Designing an antibody against a DUF2846 domain-containing protein

The target, a DUF2846 domain-containing protein from Pseudomonadota: MSAIPRLAFATLIQSLSLVATSAAPGPSELTGAQIKTVFVGNVISEGAHWSAYLLPDGRTKSIELGRPHQGHWKIVGKELCVSISTGVEPECWTVLRKGKAYLLRAHGQDLYEVTPEPLSSKYPFD

The starting antibody Fv, numbered sequentially along each chain: VH: QVQLVQSGAEVKKPGASVKVSCKASGYNFLARYIHWVRQAPGQGLEWMGETKVYRGRTTYNEKFKGKATMTRDTSTSTAYMELSSLRSEDTAVYYCTIRHSLKKDADYWGQGTLVTVSS VL: DIVMTQTPLSLSVTPGQPASISCRSSQSVVNFNGNDYLEWYLQKPGQSPKLLIYKVSNRASGVPDRFSGSGSGTDFTLKISRVEAEDVGVYYCFQYHGEQRTFGQGTKLEIK

Backbone model:
């Protein structure tokens, strides 16, 4: 009689393990901690219109359409919020890994594809 | 399939205004900057400005500040460019154009809108 | 504003022969990313313009490999290794340095 309930719990544990192992395919959403590891201390660039450097102390240095800006970033839950331009509210995104790149998603839409990289002399953020 | 469909040709008198529309489809409207380019008859291309659609913020070519007003309506996926105080030298074809944000190596253009200003 | 000067303004080429178009900027177009934000467009007769080359040397989607771009700083070149009849039209260089974008005056390519 007690053996049947134990088998049912064992089956549920095995099912949860299989669900965990099957969560890997396709783009995956980063946690806030993963976002911090990947993005903080690095530069992200939209490529044609803006770039932003996320300093470890919570500041940003950015340039959009040739205009420099200084502001702040923060991570709230699994969203990265970055101040890119003067006089505009920060942009907040969830982040999905796509191969070597990352998708910045807001309102269910993939807005940008970025590849975070270390600050270098090609950026005017010194 | 990405499309930018512009409103039809307009004939206006000097001093009037005109509003050109650019209806977008087949892509994520919010994820793009929309540019406006004009071409006077027999002349080259001239960049007029660009709108960051997600924020609705426009950067104008200084030549067109006070002349052009660029807006968008996210509910209809439509960008607009309005010209005020029309003069004969505003006669041109006006284009809207985008770059594909996830494939930075492709562009799409509207068919162009001829605005003719004559007395 | 950055002035973009194209030479020649008109070019007549025998089919199968190479063509070269120069674009010179009044200032360096090296942007905040350390890249030269220089593009090339083709406007075929009766058509809207279309991107050929972005970031100096990268071919846009669907552009044949007979088109190539090169240059840096203030001097840029578009080359067509073997001109074909479909290549006729007006070629424009375009700079993305800072917030003010500018086109060159255009180079009309014709087949002779």
């Amino acid at each position: 009689m007690s053996a049947i309930p134990r088998l049912a719990f064992a089956t549920l544990i095995q099912s949860l393990s299989l669900v965990a192992t099957s969560a890997a395919p396709g783009p995956s959403e980063l946690t806030g901690a993963q976002i911090k590891t990947v993005f903080v201390g690095n530069v992200i660039s939209e490529g044609a219109h803006w770039s932003a450097y996320l300093l470890p102390d919570g500041r940003t240095k950015s340039i959009e359409l040739g205009r420099p800006h200084q502001g702040h970033w923060k991570i709230v839950g699994k969203e990265l919020c970055v101040s890119i331009s003067t006089g505009v509210e920060p942009e907040c995104w969830t982040v999905l890994r796509k191969g070597k790149a990352y998708l910045l998603r807001a309102h269910g839409q993939d807005l940008y594809e970025v590849t975070p990289e270390p600050l270098s002399s090609k950026y005017p953020f010194d | 399939q990405v499309q930018l469909v512009q409103s039809g040709a307009e004939v206006k008198k000097p001093g009037a205004s005109v509003k050109v529309s650019c209806k977008a489809s087949g892509y994520n409207f919010l994820a793009r900057y929309i540019h406006w380019v004009r071409q006077a008859p027999g002349q080259g291309l001239e960049w007029m400005g660009e709108t960051k659609v997600y924020r609705g913020r426009t950067t104008y070519n200084e030549k067109f500040k006070g002349k052009a007003t660029m807006t968008r309506d996210t509910s209809t996926s439509t960008a607009y460019m309005e010209l005020s105080s029309l003069r004969s030298e505003d006669t041109a074809v006006y284009y809207c154009t985008i770059r594909h944000s996830l494939k930075k190596d492709a562009d799409y253009w509207g068919q162009g809108t001829l605005v003719t200003v004559s007395s | 504003d950055i002035v973009m000067t194209q030479t020649p303004l008109s070019l007549s080429v025998t089919p199968g022969q190479p063509a070269s178009i120069s674009c010179r900027s009044s200032q360096s177009v090296v942007n905040f990313n350390g890249n030269d934000y220089l593009e090339w467009y083709l406007q075929k007769p009766g058509q809207s313009p279309k991107l050929l080359i972005y970031k100096v040397s990268n071919r846009a989607s669907g552009v044949p490999d007979r088109f190539s771009g090169s240059g840096s700083g203030t001097d840029f070149t578009l080359k067509i290794s073997r001109v074909e009849a479909e290549d006729v039209g007006v070629y424009y260089c375009f700079q993305y340095h800072g917030e003010q974008r500018t086109f060159g005056q255009g180079t009309k390519l014709e087949i002779k």

All structures and binding effects described here are computed predictions, and none has been measured.

Problem: Assume light N31W and E99Y are introduced. Asn31 in CDR-L1 grazes target Lys122, while Glu99 in CDR-L3 pairs backbones with target Leu65 and forms a salt bridge with target Arg67. Is binding predicted to drop?

Solution: Yes, it is predicted to drop, so the starting design remains the baseline, the best so far. The mutant cannot be placed reliably on the target. The lost charge or the added aromatic bulk could be responsible.

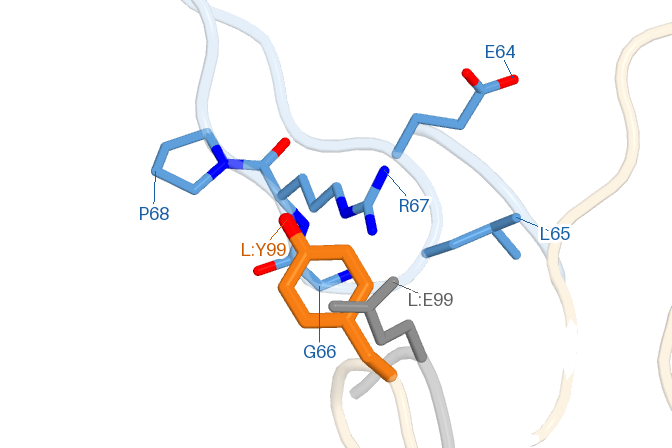
Light E99Y, overlaid on the baseline pose near target Leu65 and Arg67, with the old side chain gray, the new one orange and target residues blue. In every panel, a dashed line is a polar contact in that particular model; only those that persist from model to model count as bonds in the text.

Problem: Heavy Tyr33 in CDR-H1 rests against target His49 and hydrogen-bonds to target Glu64. Does heavy Y33E affect binding when combined with light E99Q, which neutralizes the partner of target Arg67?

Solution: It seems to: predicted binding weakens greatly, and both mutations are dropped. No dependable structure emerges, but heavy Glu33 might repel target Glu64, and glutamine cannot form a salt bridge.

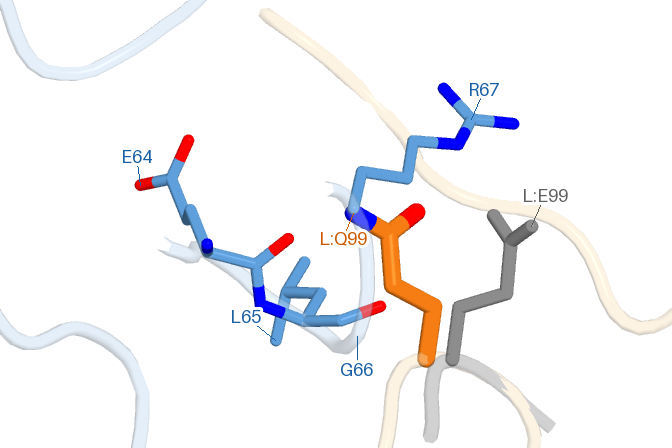
Light E99Q, overlaid on the baseline pose near target Leu65 and Arg67.

Problem: Heavy Y33S and Y54T remove two rings. Tyr33 meets target His49 and Glu64, and Tyr54 in CDR-H2 lies against target Glu91, Ala106, His107 and Leu111. Could you say whether this mutant should attach better?

Solution: No, it is predicted to attach far less well, and the baseline stands. Its placement is uncertain, though small hydroxyl side chains probably cannot cover the same surface.

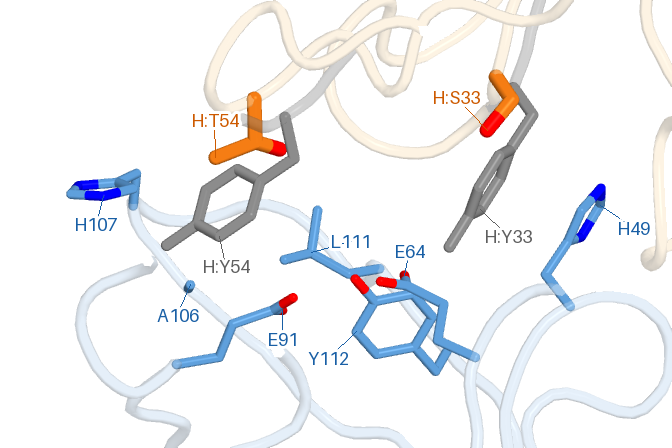
Heavy Y33S and Y54T, overlaid on the baseline pose among target His49, Glu64, His107 and Leu111.

Problem: Heavy Asn28 in CDR-H1 hydrogen-bonds to the target's Gln109 and Asp110 backbone. Heavy Arg57 in CDR-H2 forms a salt bridge with target Glu64 and a hydrogen bond with target Ser85, but sits near the target's like-charged Arg67. Is binding impaired by heavy N28L with R57S?

Solution: Yes, modelled binding is severely impaired, and neither mutation is kept. There is no trustworthy pose, but losing polar interactions at either site is a plausible cause.

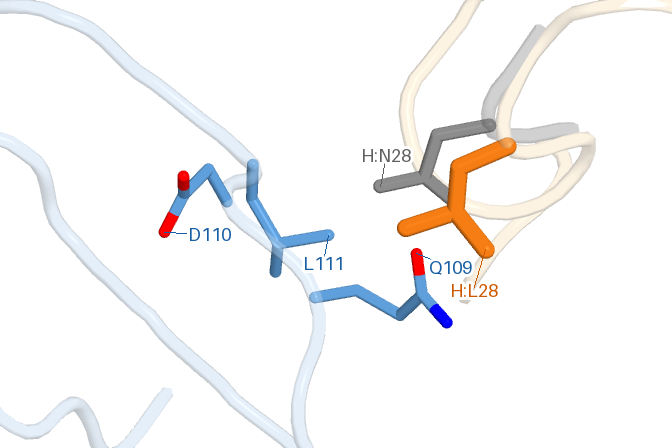
Heavy N28L, overlaid on the baseline pose beside target Gln109, Asp110 and Leu111.

Problem: Suppose heavy D107N and light Y96Q are made. Asp107 in CDR-H3 has no lasting target contact, and Tyr96 in CDR-L3 leans on target Ala48. Is binding predicted to drop?

Solution: No, it is predicted to rise sharply, and this mutant becomes the baseline. Light Gln96 still meets target Ala48, and heavy Asn107 still lacks a steady target partner. Elsewhere, heavy Ser101 and light Asn31 gain hydrogen bonds to the backbones of target Leu111 and Ala48, respectively, and heavy Leu102 reaches target Tyr112. The light chain loses a contact with target Ser51 and a bond to target Gly47. The loops may be settling differently, though neither mutation can be credited alone.

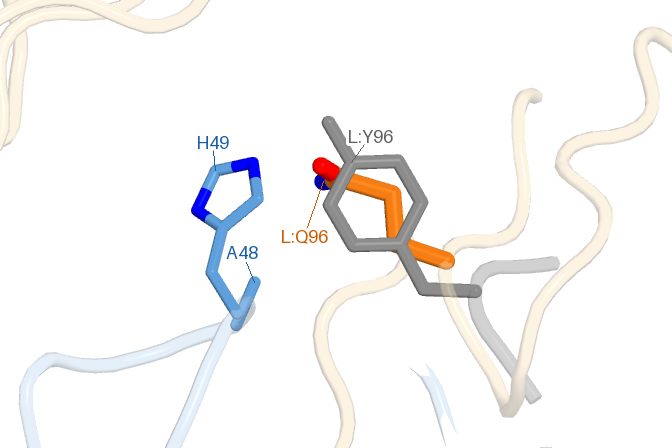
Light Y96Q beside target Ala48 and His49.

Problem: Heavy Ser101 in CDR-H3 hydrogen-bonds to the backbone of target Leu111. Can you tell me whether heavy S101L affects binding?

Solution: It seems to: computed binding weakens, so serine stays. Leucine only brushes target Glu46 and Leu111, and light Asn31 loses its bond to target Ala48. The site probably suits a small hydrogen-bond donor.

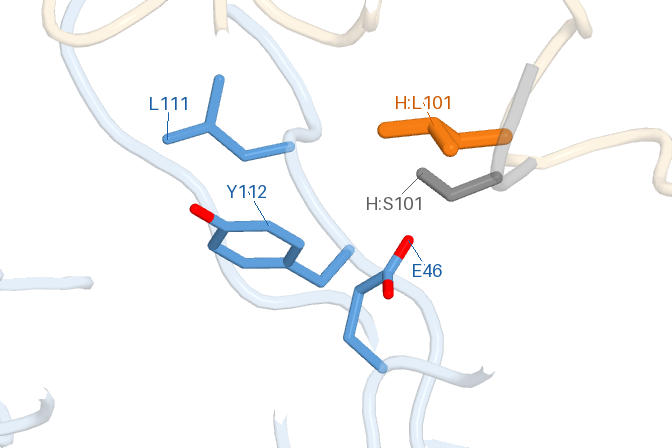
Heavy S101L near target Glu46, Leu111 and Tyr112.

Problem: Heavy Tyr33 lies against target His49. After heavy Y33Q alone, should the antibody attach better?

Solution: No, it is expected to attach much less well, and tyrosine is retained. No reliable pose is found, but the result suggests that a flexible amide cannot replace the ring against histidine.

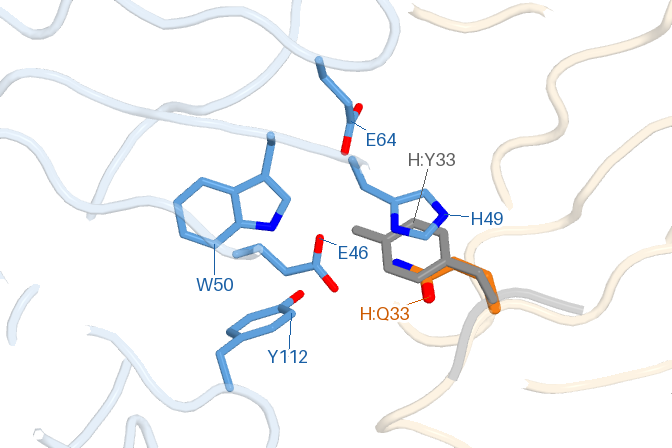
Heavy Y33Q, overlaid on the baseline pose near target Glu46, His49 and Glu64.

Problem: Heavy Leu102 in CDR-H3 contacts target Asp110, Tyr112 and Glu113. Is binding impaired by heavy L102I?

Solution: Not at all; predicted binding is enhanced, and the mutation joins the baseline. Isoleucine keeps those contacts and adds target Leu111. Target Glu46 gains packing from heavy Tyr33 and a salt bridge from heavy Lys104, and heavy Lys52 hydrogen-bonds to target Tyr112, although light Arg101 loses its bond to target Ala48. Branching nearer the backbone may steady the loop against this strand.

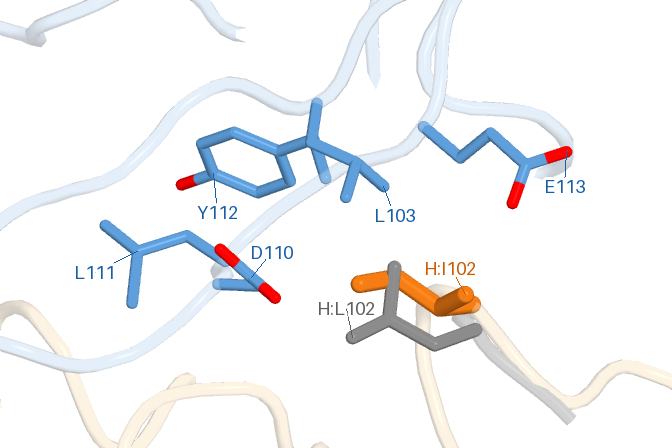
Heavy L102I beside target Leu103 and Asp110 through Glu113.

Problem: Assume heavy A31I is introduced in CDR-H1, where alanine touches target Leu111. Is binding predicted to fall?

Solution: Yes, it is predicted to fall steeply, so alanine stays. Isoleucine still touches target Leu111, but heavy Asn28, Phe29 and Leu30 lose their hydrogen bonds to the target's Gln109 and Asp110 stretch. The extra bulk probably displaces the loop.

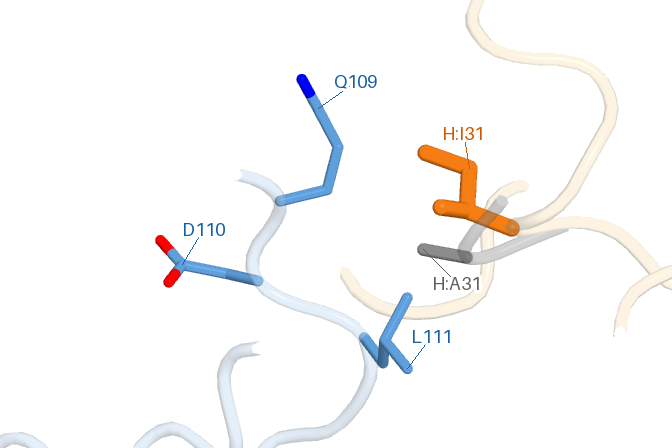
Heavy A31I near target Gln109, Asp110 and Leu111.

Problem: Heavy Ile102 covers target Asp110 through Glu113, and light Gly98 in CDR-L3 skims target Leu65 and Gly66. Do heavy I102Q and light G98F together affect binding?

Solution: They seem to: modelled binding weakens greatly, and both are discarded. Heavy Gln102 merely grazes target Glu46 and Glu113, light Phe98 hardly reaches target Leu65, and the CDR-H1 backbone bonds to target Gln109 disappear. Lost nonpolar packing is a likely contributor, but the phenylalanine's share is unknown.

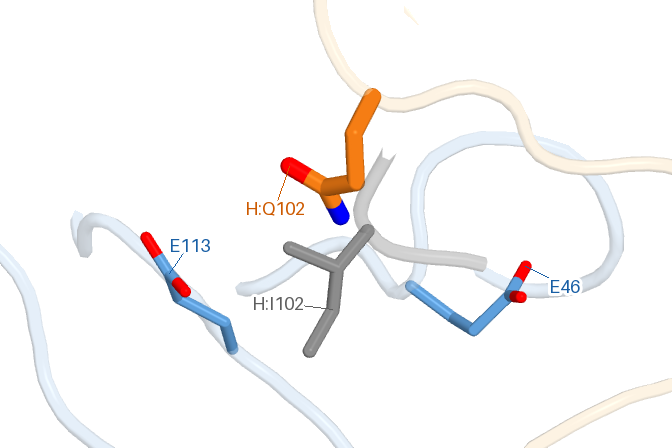
Heavy I102Q near target Glu46 and Glu113, with the baseline antibody overlaid on the mutant's pose.

Problem: Heavy I102K puts a positive charge where isoleucine meets target Asp110, Leu111, Tyr112 and Glu113. Could you say whether this mutant should attach better?

Solution: No, its predicted attachment is far poorer, and the baseline holds. Lysine packs only against target Glu113, without a salt bridge, and the CDR-H1 backbone again releases target Gln109. Despite its acidic residues, this patch seems to reward shape over opposite charge.

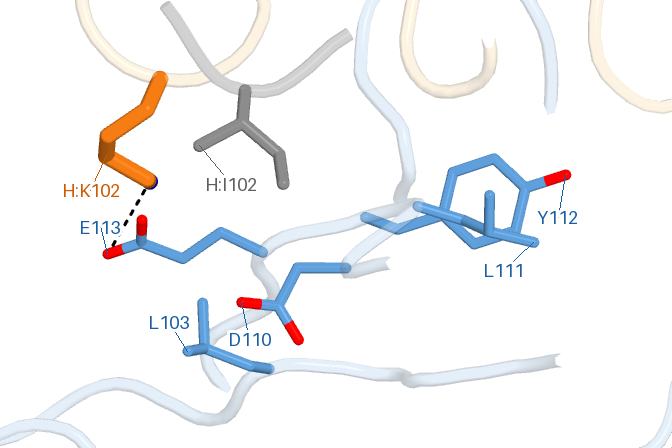
Heavy I102K beside target Leu103 and Asp110 through Glu113.

Problem: Heavy Arg32 in CDR-H1 makes no consistent target contact, and light Gly98 just reaches target Leu65 and Gly66. Is binding impaired by heavy R32L with light G98E?

Solution: No, computed binding is enhanced, and both mutations enter the baseline. Neither position gains a contact. Heavy Asn28 and Ser101 add packing against target Gln109 and Tyr112, respectively, while other contacts fade, including that of heavy Ala31 with target Leu111. These shifts do not clearly explain the gain or show which mutation supplies it.

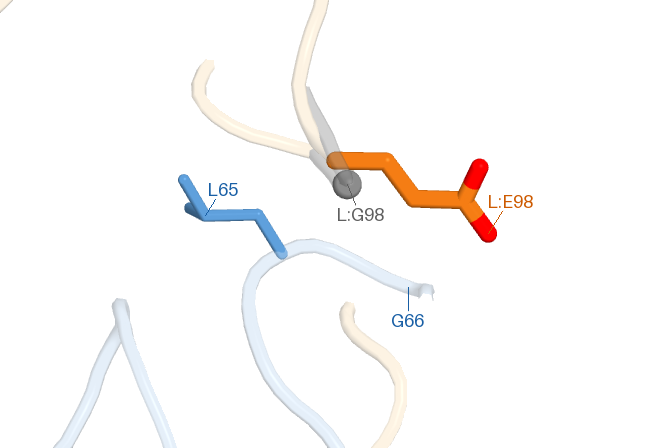
Light G98E beside target Leu65 and Gly66.

Problem: Suppose heavy I102P and light F32G are made. Ile102 lies along target Asp110 through Glu113, and Phe32 in CDR-L1 nestles among target His49, Trp50, Ile63 and Leu65. Is binding predicted to drop?

Solution: Yes, a drop is predicted, and neither is carried forward. Proline has no steady target contact, glycine makes only glancing ones, and heavy Lys52 loses its salt bridge to target Glu64. Reduced hydrophobic packing at either site could account for this.

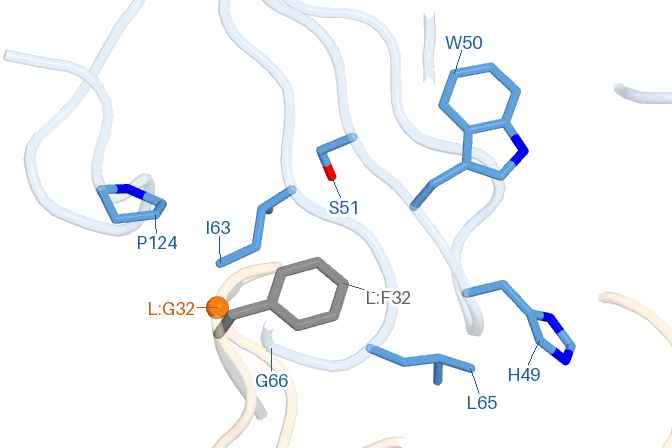
Light F32G among target His49, Trp50, Ile63 and Leu65.

Problem: Heavy Tyr33 touches target Glu46 and His49. Light Asn33 in CDR-L1 hydrogen-bonds to the backbone of target Gly47 and touches target Tyr123. Do heavy Y33R and light N33Y affect binding?

Solution: They appear to: predicted binding is much weaker, leaving the baseline unchanged. Arginine keeps target His49 and forms a salt bridge with target Glu64, while the new tyrosine simply rests on target Gly47. Heavy Glu50 and Ser101 lose their hydrogen bonds to target His49 and Leu111. The new charge pair apparently cannot offset the wider disruption.

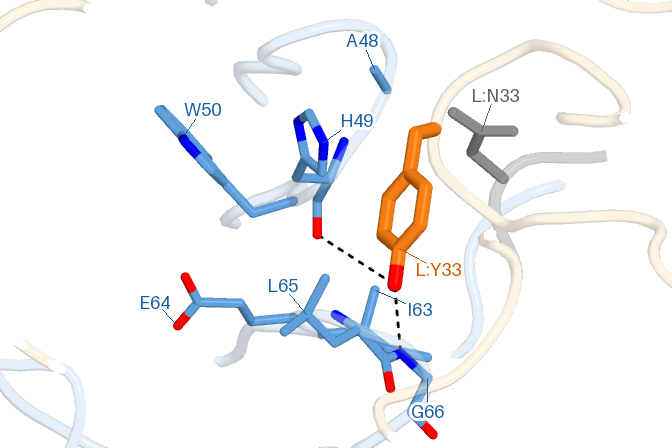
Light N33Y, shown with target Ala48, His49, Trp50 and Leu65.

Problem: Light F32W enlarges the ring that meets target His49, Trp50, Ile63 and Leu65. Should the antibody attach better than before?

Solution: No, it is predicted to attach about as before, so phenylalanine stays. Tryptophan also reaches target Ala48, Ser51, Gly66 and Pro124, hydrogen-bonding to the serine. However, light Asn31 loses its bond to target Ala48 and light Asn33 leaves target Tyr123, so gains and losses may cancel.

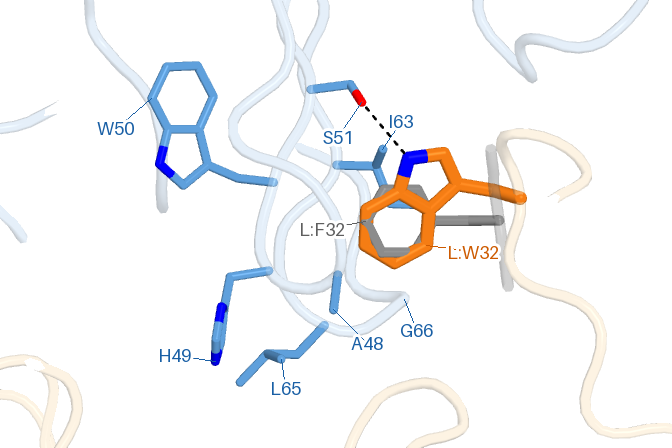
Light F32W among target His49, Trp50, Ser51, Ile63 and Leu65.

Problem: Heavy Ile102 sits against target Asp110 through Glu113. Is binding impaired by heavy I102L, which restores the original residue?

Solution: Yes, modelled binding is impaired, and isoleucine remains. Leucine touches the same target residues, and contacts elsewhere shift in both directions, offering no clear explanation. Still, the result agrees with the earlier preference for isoleucine.

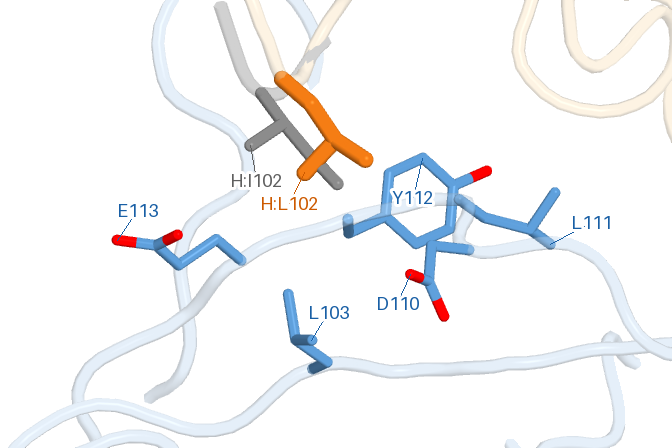
Heavy I102L beside target Leu103 and Asp110 through Glu113.

Problem: Assume heavy S101D and light Y37K are introduced. Ser101 bonds to the backbone of target Leu111 and touches target Tyr112, while Tyr37 in CDR-L1 covers target Gly47 and Ala48. Is binding predicted to drop?

Solution: Yes, a large drop is predicted, and both are rejected. Aspartate presses against the target's like-charged Glu46, which loses its salt bridge and hydrogen bond with heavy Lys104. Light Lys37 retains only target Ala48. Charge repulsion probably contributes, though the lost ring may matter too.

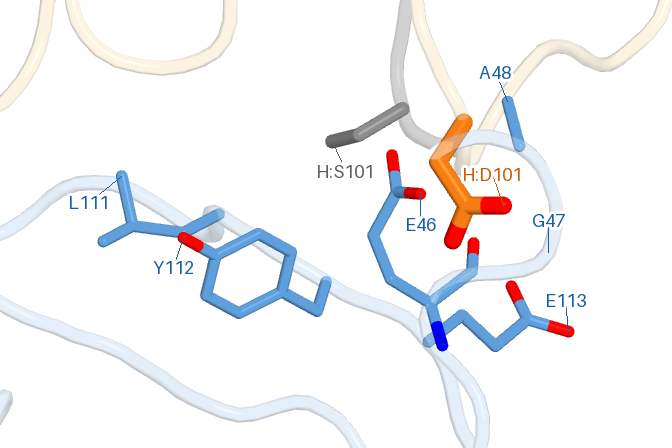
Heavy S101D near target Glu46, Leu111 and Tyr112.

The best design overall carries heavy R32L, L102I and D107N with light Y96Q and G98E. It is predicted to bind far better than the starting antibody, and its interface is modelled with confidence.

Its sequence: VH: QVQLVQSGAEVKKPGASVKVSCKASGYNFLALYIHWVRQAPGQGLEWMGETKVYRGRTTYNEKFKGKATMTRDTSTSTAYMELSSLRSEDTAVYYCTIRHSIKKDANYWGQGTLVTVSS VL: DIVMTQTPLSLSVTPGQPASISCRSSQSVVNFNGNDYLEWYLQKPGQSPKLLIYKVSNRASGVPDRFSGSGSGTDFTLKISRVEAEDVGVYYCFQQHEEQRTFGQGTKLEIK

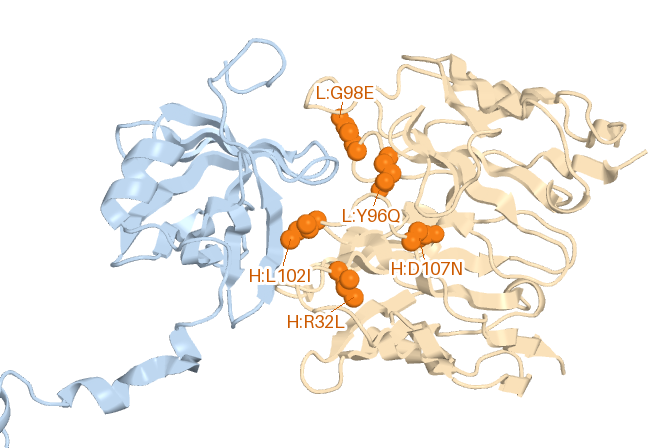
The final complex, with the target pale blue, the antibody pale orange and side chains that differ from the start as orange spheres.

The predictions favor a close fit to the target from Gln109 to Glu113. Heavy position 102 does best with isoleucine, ahead of leucine and far ahead of lysine. Heavy 101 suits a small hydrogen-bond donor such as serine, and a small alanine at heavy 31 seems to let heavy Asn28, Phe29 and Leu30 keep their hydrogen bonds.

They also favor aromatic rings around target His49: tyrosine at heavy 33, and phenylalanine or tryptophan at light 32. In the final model, heavy Tyr54 and light Tyr37 add packing, while heavy Lys52 pairs with target Glu64 and Glu91, heavy Lys104 with target Glu46, and light Glu99 with target Arg67, though no mutant isolates these roles. Heavy Asn107 with light Gln96, and heavy Leu32 with light Glu98, are favored as pairs despite little direct contact.

The predictions argue against bulk at heavy 31 or 101, lysine at heavy 102, removing the ring at heavy 33, and probably an acidic side chain beside target Glu46. Added contacts seem to bring little when they cost the hydrogen bonds already made to the target's backbone.